# Recognition of a loop-rich surface by a nanobody

A binder at this site on a bacterial C_GCAxxG_C_C family protein faces mixed chemistry. Much of the surface is loop, where methionines and alanines lie among charged side chains and the backbone of glycines. The problem is to cover the nonpolar groups without leaving their polar neighbours deprived of both water and a partner.

Target sequence: MSRISLGDEKHKKGYSCSQAVACVFCDEMGLDEETVFKLTEGFGAGMADMQGVCGALSGAAMVIGMKNSTANLGQPDSKAATMKTVRELVAKFRDMNGSTICKDLKGMETGKVLRSCPGCIEDAIKLTEEALAKMEE

Starting nanobody: QGQLVESGGGLVQPGGSLRLSCADAGDHFELNFMAWYRQAPGKERELVARISGEGTPDYADFVKGRFTISRDNAKSTLYLQMNSLKPEDTAMYYCARLDMVRDGELYWGQGTRVTVSA

Computed backbone of the complex, before any changes:
């Protein structure tokens, strides 16, 4: 089963956008699903009021951070590379969908949806897989 | 899955008042953002006002000061008090739920018609 199909199933089960994206990458993150589920919960619905970044992107950023960070607590040395990868992913999402902001994507101001929640999850999973594959080159 | 049922629309003269109600049969009303939208003939649907589960309102510029959004969480009911109505307020008014259990997904009622004419 693809990560996209699994993400869709999790979302239908009641996972937020952030949970649905991140929890299908637990193998890459080296974390159990319960931990990832809890960590990502507060990012749903554009950080709870639809005014923040799409939760699917927040989930993707967490995956990239877990995968790319060296966790050098004594001398942090990986954030520039991590943020570059995230910035590239976010730019692609914005080009595809016209916004990265939850309320815009949902059409909260206009009633006109730019991208459905299942669509945002699918796009973020694809872009995360692409980013992870590029990192291994 | 709870339905949204609007009421309180009607015909009113300019300067008049109406109070719209929306009964939400859905679960977890108090967690959700609720909103009123309107759609005038030949125009796109537009946000009128929204209110958080805690009761913090936000209004579109064109209705601020004339309309008041409120909610009664014990009765699972959303309200819109519309005062000083103008002919340009004539529209179908829709209740909307931003379902926070489902990540802010929008659900619509069928609408109630408001007509403001001399």
């Amino acid at each position: 089963m693809s990560r996209i199909s699994l993400g869709d199933e999790k979302h239908k089960k009641g996972y937020s956008c952030s949970q649905a994206v991140a929890c299908v990458f637990c193998d890459e993150m080296g974390l159990d699903e319960e931990t990832v589920f809890k960590l990502t919960e507060g990012f749903g619905a554009g950080m709870a009021d639809m005014q923040g970044v799409c939760g699917a992107l927040s989930g993707a950023a967490m995956v990239i951070g877990m995968k790319n960070s060296t966790a050098n607590l004594g001398q942090p040395d990986s954030k520039a590379a991590t943020m570059k990868t995230v910035r590239e992913l976010v730019a692609k999402f914005r080009d595809m969908n016209g916004s990265t902001i939850c309320k815009d994507l949902k059409g909260m101001e206009t009633g006109k949806v730019l991208r459905s929640c299942p669509g945002c999850i699918e796009d973020a999973i694809k872009l995360t897989e692409e980013a992870l594959a590029k990192m291994e080159e | 899955q709870g339905q949204l049922v609007e009421s309180g629309g009607g015909l009113v003269q300019p300067g008049g008042s109406l109070r719209l109600s929306c009964a939400d049969a859905g679960d977890h009303f108090e967690l959700n953002f609720m909103a009123w939208y309107r759609q005038a003939p030949g125009k796109e649907r537009e946000l009128v006002a929204r209110i958080s589960g805690e009761g913090t309102p936000d209004y579109a510029d064109f209705v601020k000061g004339r309309f008041t959004i409120s909610r009664d969480n014990a009765k699972s009911t959303l309200y819109l008090q519309m005062n000083s109505l103008k002919p340009e307020d004539t529209a179908m008014y829709y209740c909307a739920r931003l379902d926070m259990v489902r990540d802010g997904e929008l659900y619509w009622g069928q609408g109630t018609r408001v007509t403001v004419s001399a």

All structures and binding effects here are computed, not measured, and reflect a prediction model's assessment of the interface. Residues are numbered sequentially along each chain, not by an antibody scheme. Each mutant is built on, and compared with, the best design so far, called the baseline.

## CDR1 and the target methionines

The mutation F33Y, in the binder's first recognition loop (CDR1), improves predicted binding. Phe33 lies against the target's Asp49 and Met50, whereas Tyr33 lies against Asp49 and Met108, spanning two target loops. Elsewhere, the binder's Tyr37, Met100 and Asp103 gain packing contacts, while backbone hydrogen bonds from its Leu47 and Asp103 disappear. A ring with a polar hydroxyl may better suit a surface that mixes an acid with methionines. This mutant becomes the baseline.

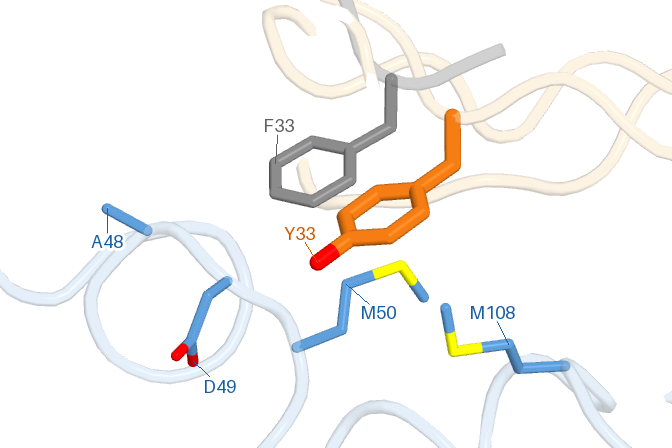
F33Y is shown with target Asp49, Met50 and Met108, with the old side chain in gray, the new one in orange and target residues in blue. Dashes in these pictures mark polar contacts in a single prediction; the text counts only contacts that most of the models share.

## CDR3 and the arginine of CDR2

With E105N and L106W, both in CDR3, predicted affinity falls sharply. In the baseline, Glu105 only grazes the target's Lys106, Ser116 and Cys117, and the binder's Leu106 rests on target Gly111. The mutant cannot be placed reliably on the target, so crowding by the indole and loss of an acid near a lysine remain conjectures.

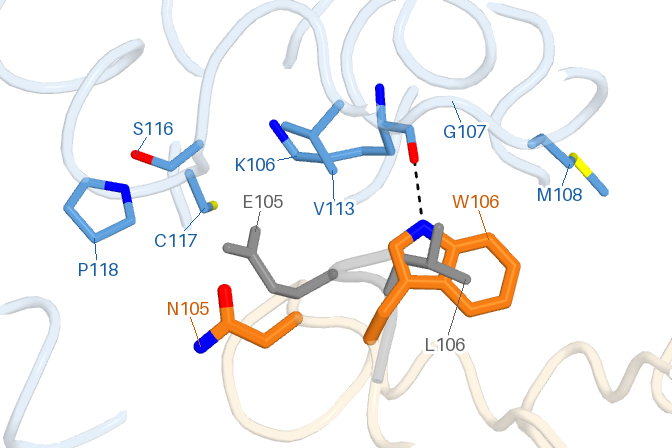
E105N and L106W are shown near target Lys106, Val113, Ser116 and Cys117.

Pairing R50D in CDR2 with L106V reduces predicted binding. The binder's Arg50 had packed against target Met108 and formed a salt bridge with Glu109. Aspartate could repel that glutamate, and valine offers less reach toward target Gly111, but no dependable structure emerges to support either idea.

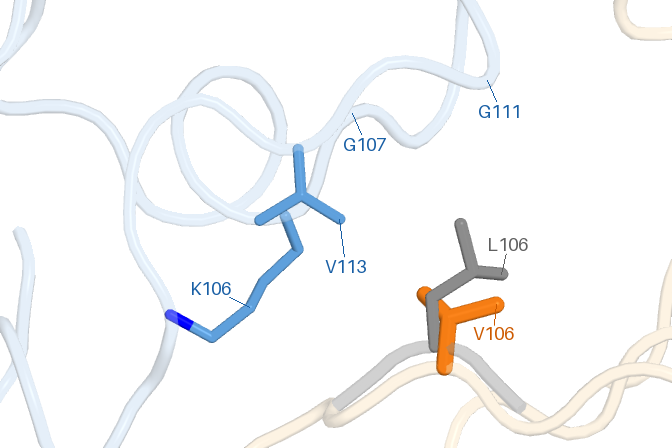
L106V is shown with target Lys106, Gly107, Gly111 and Val113.

The single CDR3 mutation M100W is far inferior by the score. Met100 fits against the target's Ala48, Asp49 and Met50, and with tryptophan in its place the binding arrangement becomes uncertain. A flexible thioether chain can probably follow this loop in a way that a broad, rigid indole cannot.

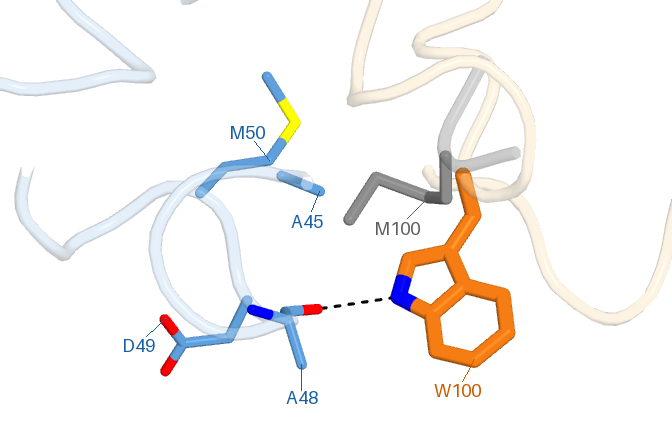
M100W is shown beside target Ala45, Ala48, Asp49 and Met50.

E105L with L106F greatly reduces predicted binding. A lightly engaged glutamate becomes nonpolar, the leucine over target Gly111 becomes aromatic, and the model no longer settles on a convincing complex. Added hydrophobic surface seems insufficient here, though either mutation could be responsible.

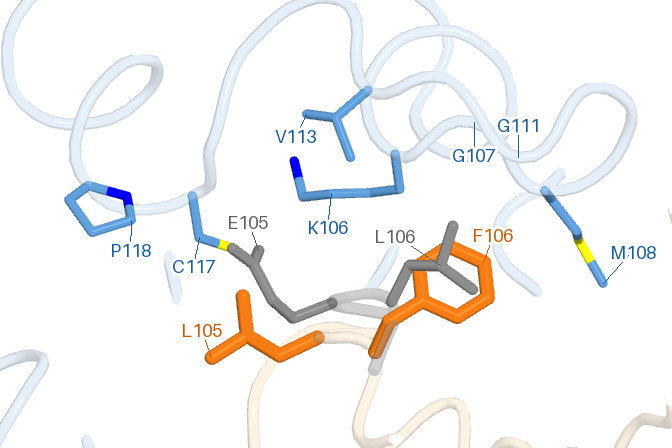
E105L and L106F are shown with target Lys106, Gly111, Val113 and Cys117.

The CDR3 pair L98Y and L106H leaves predicted binding essentially unchanged. Tyr98 covers the target's Met50 and Met108, as leucine did. His106 exchanges packing at target Gly111 for a hydrogen bond to the backbone of target Lys106. The binder's Glu105 also settles against Cys117, while its Arg50 approaches the like-charged target Lys103. Gains and costs may cancel, and neither mutation is kept.

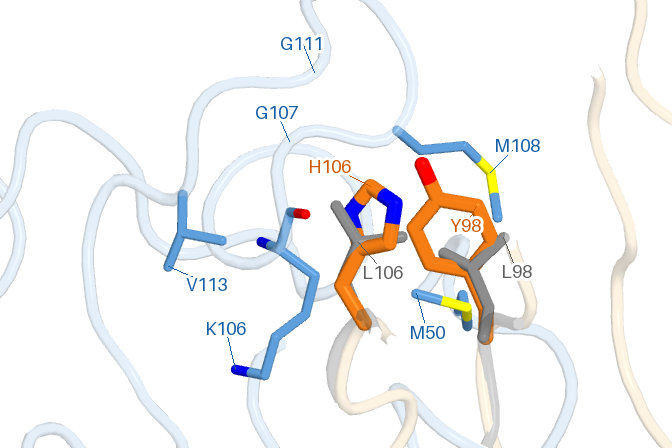
L98Y and L106H are shown with target Met50, Lys106, Met108 and Gly111.

M100Y makes predicted affinity fall steeply. No trustworthy arrangement replaces the methionine's fit along target Ala48 to Met50. Together with the tryptophan mutant, this suggests that the surface accommodates large aromatic rings poorly.

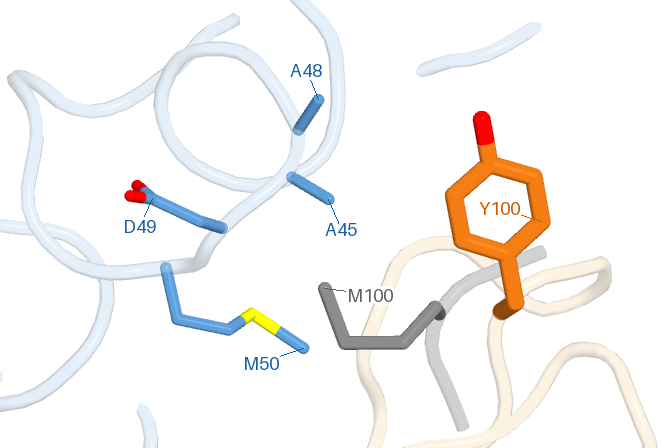
M100Y is shown beside target Ala45, Ala48, Asp49 and Met50.

The mutant carrying G104L and L106N in CDR3 is much inferior by the score. Gly104 had only brushed the target's Ala45, Met50 and Lys106, but glycine permits turns and close approaches that other residues resist. Leucine may disturb the loop, while asparagine removes the nonpolar cover from target Gly111. The modelled complex is too uncertain to distinguish these effects.

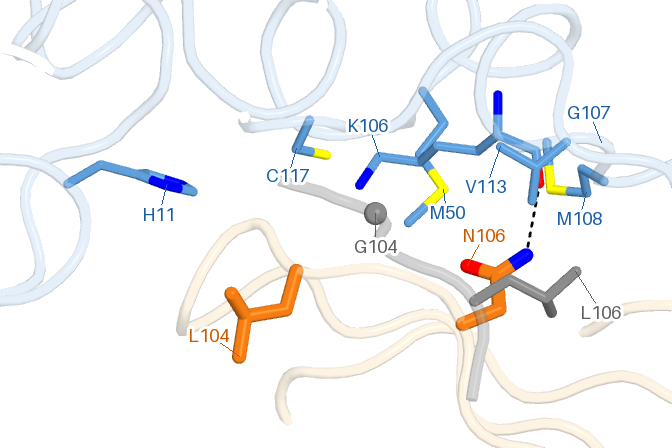
G104L and L106N are shown near target Met50, Lys106, Met108 and Val113.

When R50S accompanies G104K, predicted binding is reduced. Serine cannot reproduce the arginine's salt bridge to target Glu109, and lysine introduces bulk and positive charge near target Lys106. Both are plausible costs, although the mutant's own contacts cannot be assigned.

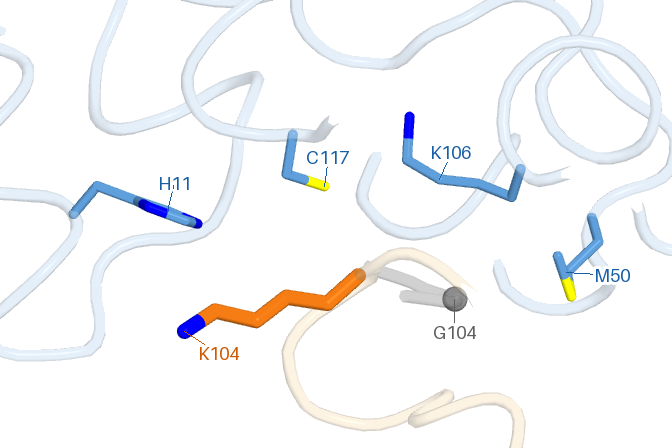
G104K, laid onto the baseline's pose, is shown with target His11, Met50, Lys106 and Cys117.

Combining R50N with D103N in CDR3 brings a large fall in predicted affinity. Asp103 had nestled among the target's Ser16, Cys17 and Cys117, hydrogen bonding to the backbone of Cys17. Asparagine has a similar shape but is a weaker acceptor, and at position 50 it cannot form a salt bridge. Either lost charge may matter, and no reliable complex is obtained. The baseline still carries only F33Y.

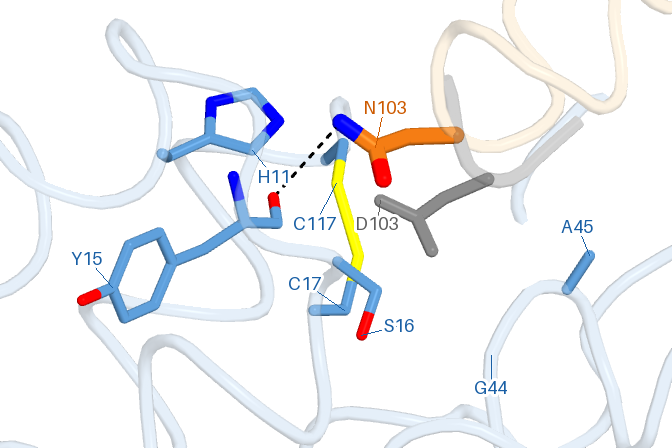
D103N is shown among target Ser16, Cys17, Ala45 and Cys117.

## Side chains around target Met50 and Met108

H28N in CDR1 and L98H in CDR3 together improve predicted binding greatly. Neither residue at position 28 makes a lasting contact with the target. His98 retains the leucine's packing against target Met50 and Met108 and also reaches Lys106. The framework's Tyr37 now touches target Thr110 and hydrogen bonds to the backbone of Gly111.

A compact, polar imidazole may suit this boundary between methionines and polar groups. The contacts point toward position 98, but the mutations are not tested separately. Both enter the baseline.

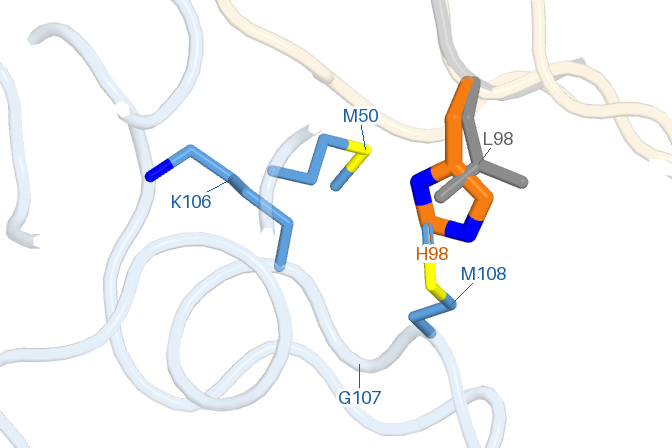
L98H is shown with target Met50, Lys106, Gly107 and Met108.

With Y33F and H98I, predicted binding is strongly reduced. In this baseline Tyr33 hydrogen bonds to the backbone of target Asp49, and phenylalanine loses both that bond and the contact with Met108. Ile98 keeps the target methionines but misses Lys106. The binder's Tyr37 leaves Thr110 and Gly111 for Met108, and new hydrogen bonds from its Leu47 and Arg50 to the target backbone do not compensate. Purely nonpolar side chains appear to serve this pair of positions less well than polar rings.

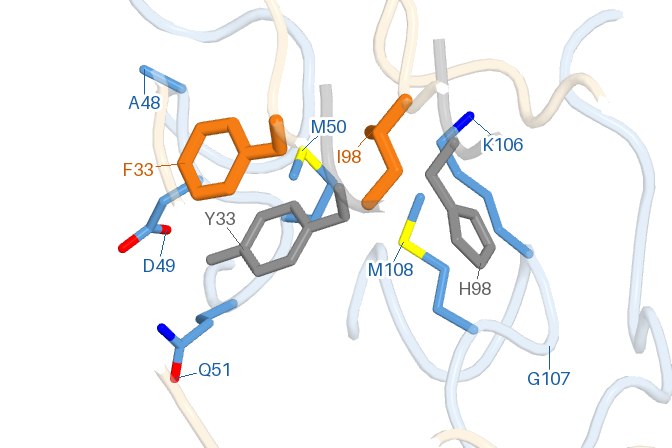
Y33F and H98I are shown with target Asp49, Met50, Lys106 and Met108.

## The target's alanine patch and Glu109 loop

Predicted affinity falls when M100I is combined with L106F. Met100 now touches the target's Ala45, Ala48, Asp49 and Met50, and isoleucine keeps all but Asp49. Phe106 retains the leucine's contact with target Val113 but loses Gly111. The binder's Tyr33 gains a hydrogen bond to target Gln51, yet its Tyr37 loses the Thr110 contact and the Gly111 hydrogen bond, and its Trp108 lifts away from Gly111. A looser fit around this glycine may explain the decline.

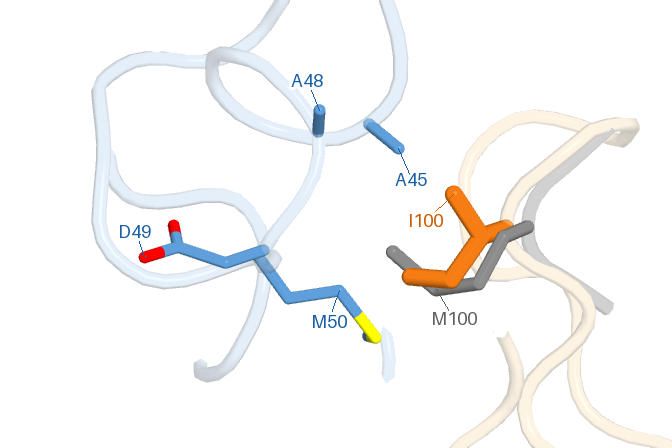
M100I is shown against target Ala45, Ala48, Asp49 and Met50.

D58K in CDR2, together with M100I, is superior by the score. Asp58 had no stable partner on the target, whereas Lys58 forms a salt bridge with Glu109. Ile100 again covers target Ala45, Ala48 and Met50, and Tyr33 again bonds to Gln51, this time without the losses around Gly111. Charge complementarity is a likely contributor, while the separate effect of isoleucine is unknown. Both mutations are carried forward.

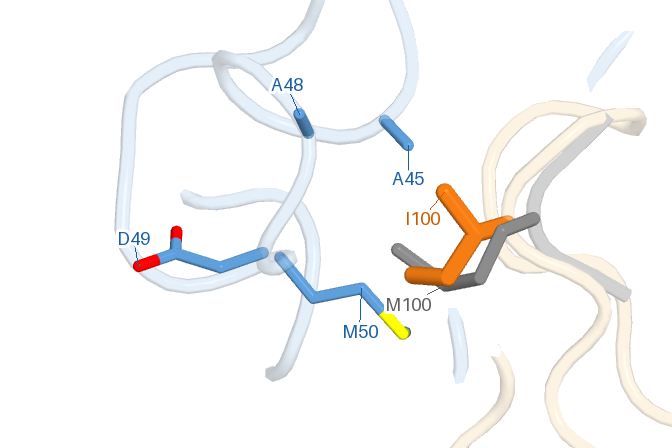
M100I is shown in this mutant with target Ala45, Ala48, Asp49 and Met50.

## The backbone around target Cys17

D103Y with L106I sharply reduces predicted binding. The baseline's Asp103 hydrogen bonds to the backbone of target Cys17 and Ala45. Tyr103 bonds instead to the backbone of Gly14 and Tyr15, and lies against the target's His11, Tyr15, Ser16 and Cys117. Ile106 only skims the Gly111 and Val113 surface that leucine covered, and the binder's Glu105 loses its contact with Cys117. The tyrosine's new contacts may be a poor exchange for a small carboxylate seated against backbone, though weaker packing at position 106 could also contribute. The baseline is retained.

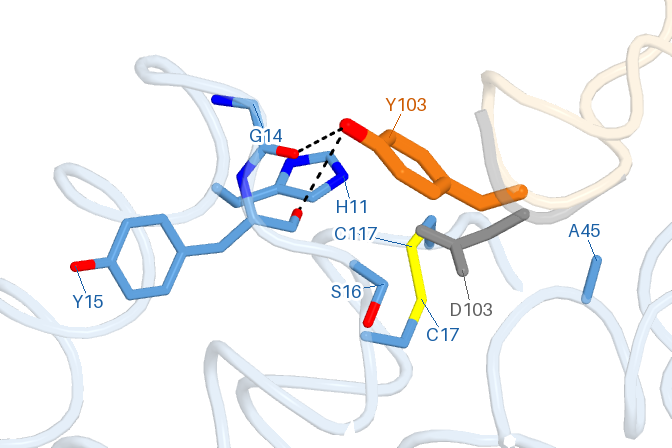
D103Y is shown among target His11, Gly14, Tyr15, Ser16, Cys17 and Cys117.

## The interface as a whole

The best design carries H28N, F33Y, D58K, L98H and M100I. Its predicted binding is greatly improved over the start, and its interface is modelled with confidence.

Final nanobody: QGQLVESGGGLVQPGGSLRLSCADAGDNFELNYMAWYRQAPGKERELVARISGEGTPKYADFVKGRFTISRDNAKSTLYLQMNSLKPEDTAMYYCARHDIVRDGELYWGQGTRVTVSA

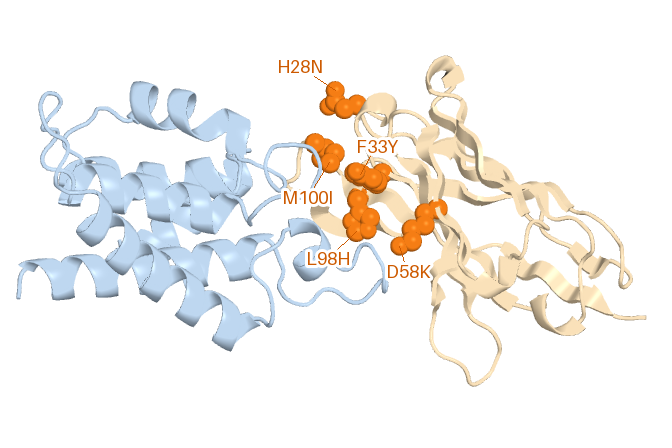
The final complex is shown with the target in pale blue, the binder in pale orange and the side chains that differ from the start as orange spheres.

The predictions favor polar rings, Tyr33 and His98, around the target's Met50 and Met108, and a nonaromatic hydrophobe, methionine or isoleucine, at position 100 against Ala45 and Ala48. They also favor complementary charges, with the binder's Arg50 and Lys58 facing target Glu109 and its Glu44 facing Lys112. The target backbone finds partners in the binder's Asp103 at Cys17 and Ala45, Glu105 at Cys117, and Tyr37 at Gly107, Met108 and Gly111. The binder's Leu106 and Trp108 complete the cover over Gly111.

The clearest feature to avoid is a large aromatic side chain at binder position 100. With less certainty, because the evidence comes from paired mutations, the predictions also disfavor removing the charge of Arg50, Asp103 or Glu105, adding bulk at Gly104, and making positions 33 and 98 both nonpolar. Leucine remains the best-supported choice at position 106, where only the histidine mutant holds level with its baseline.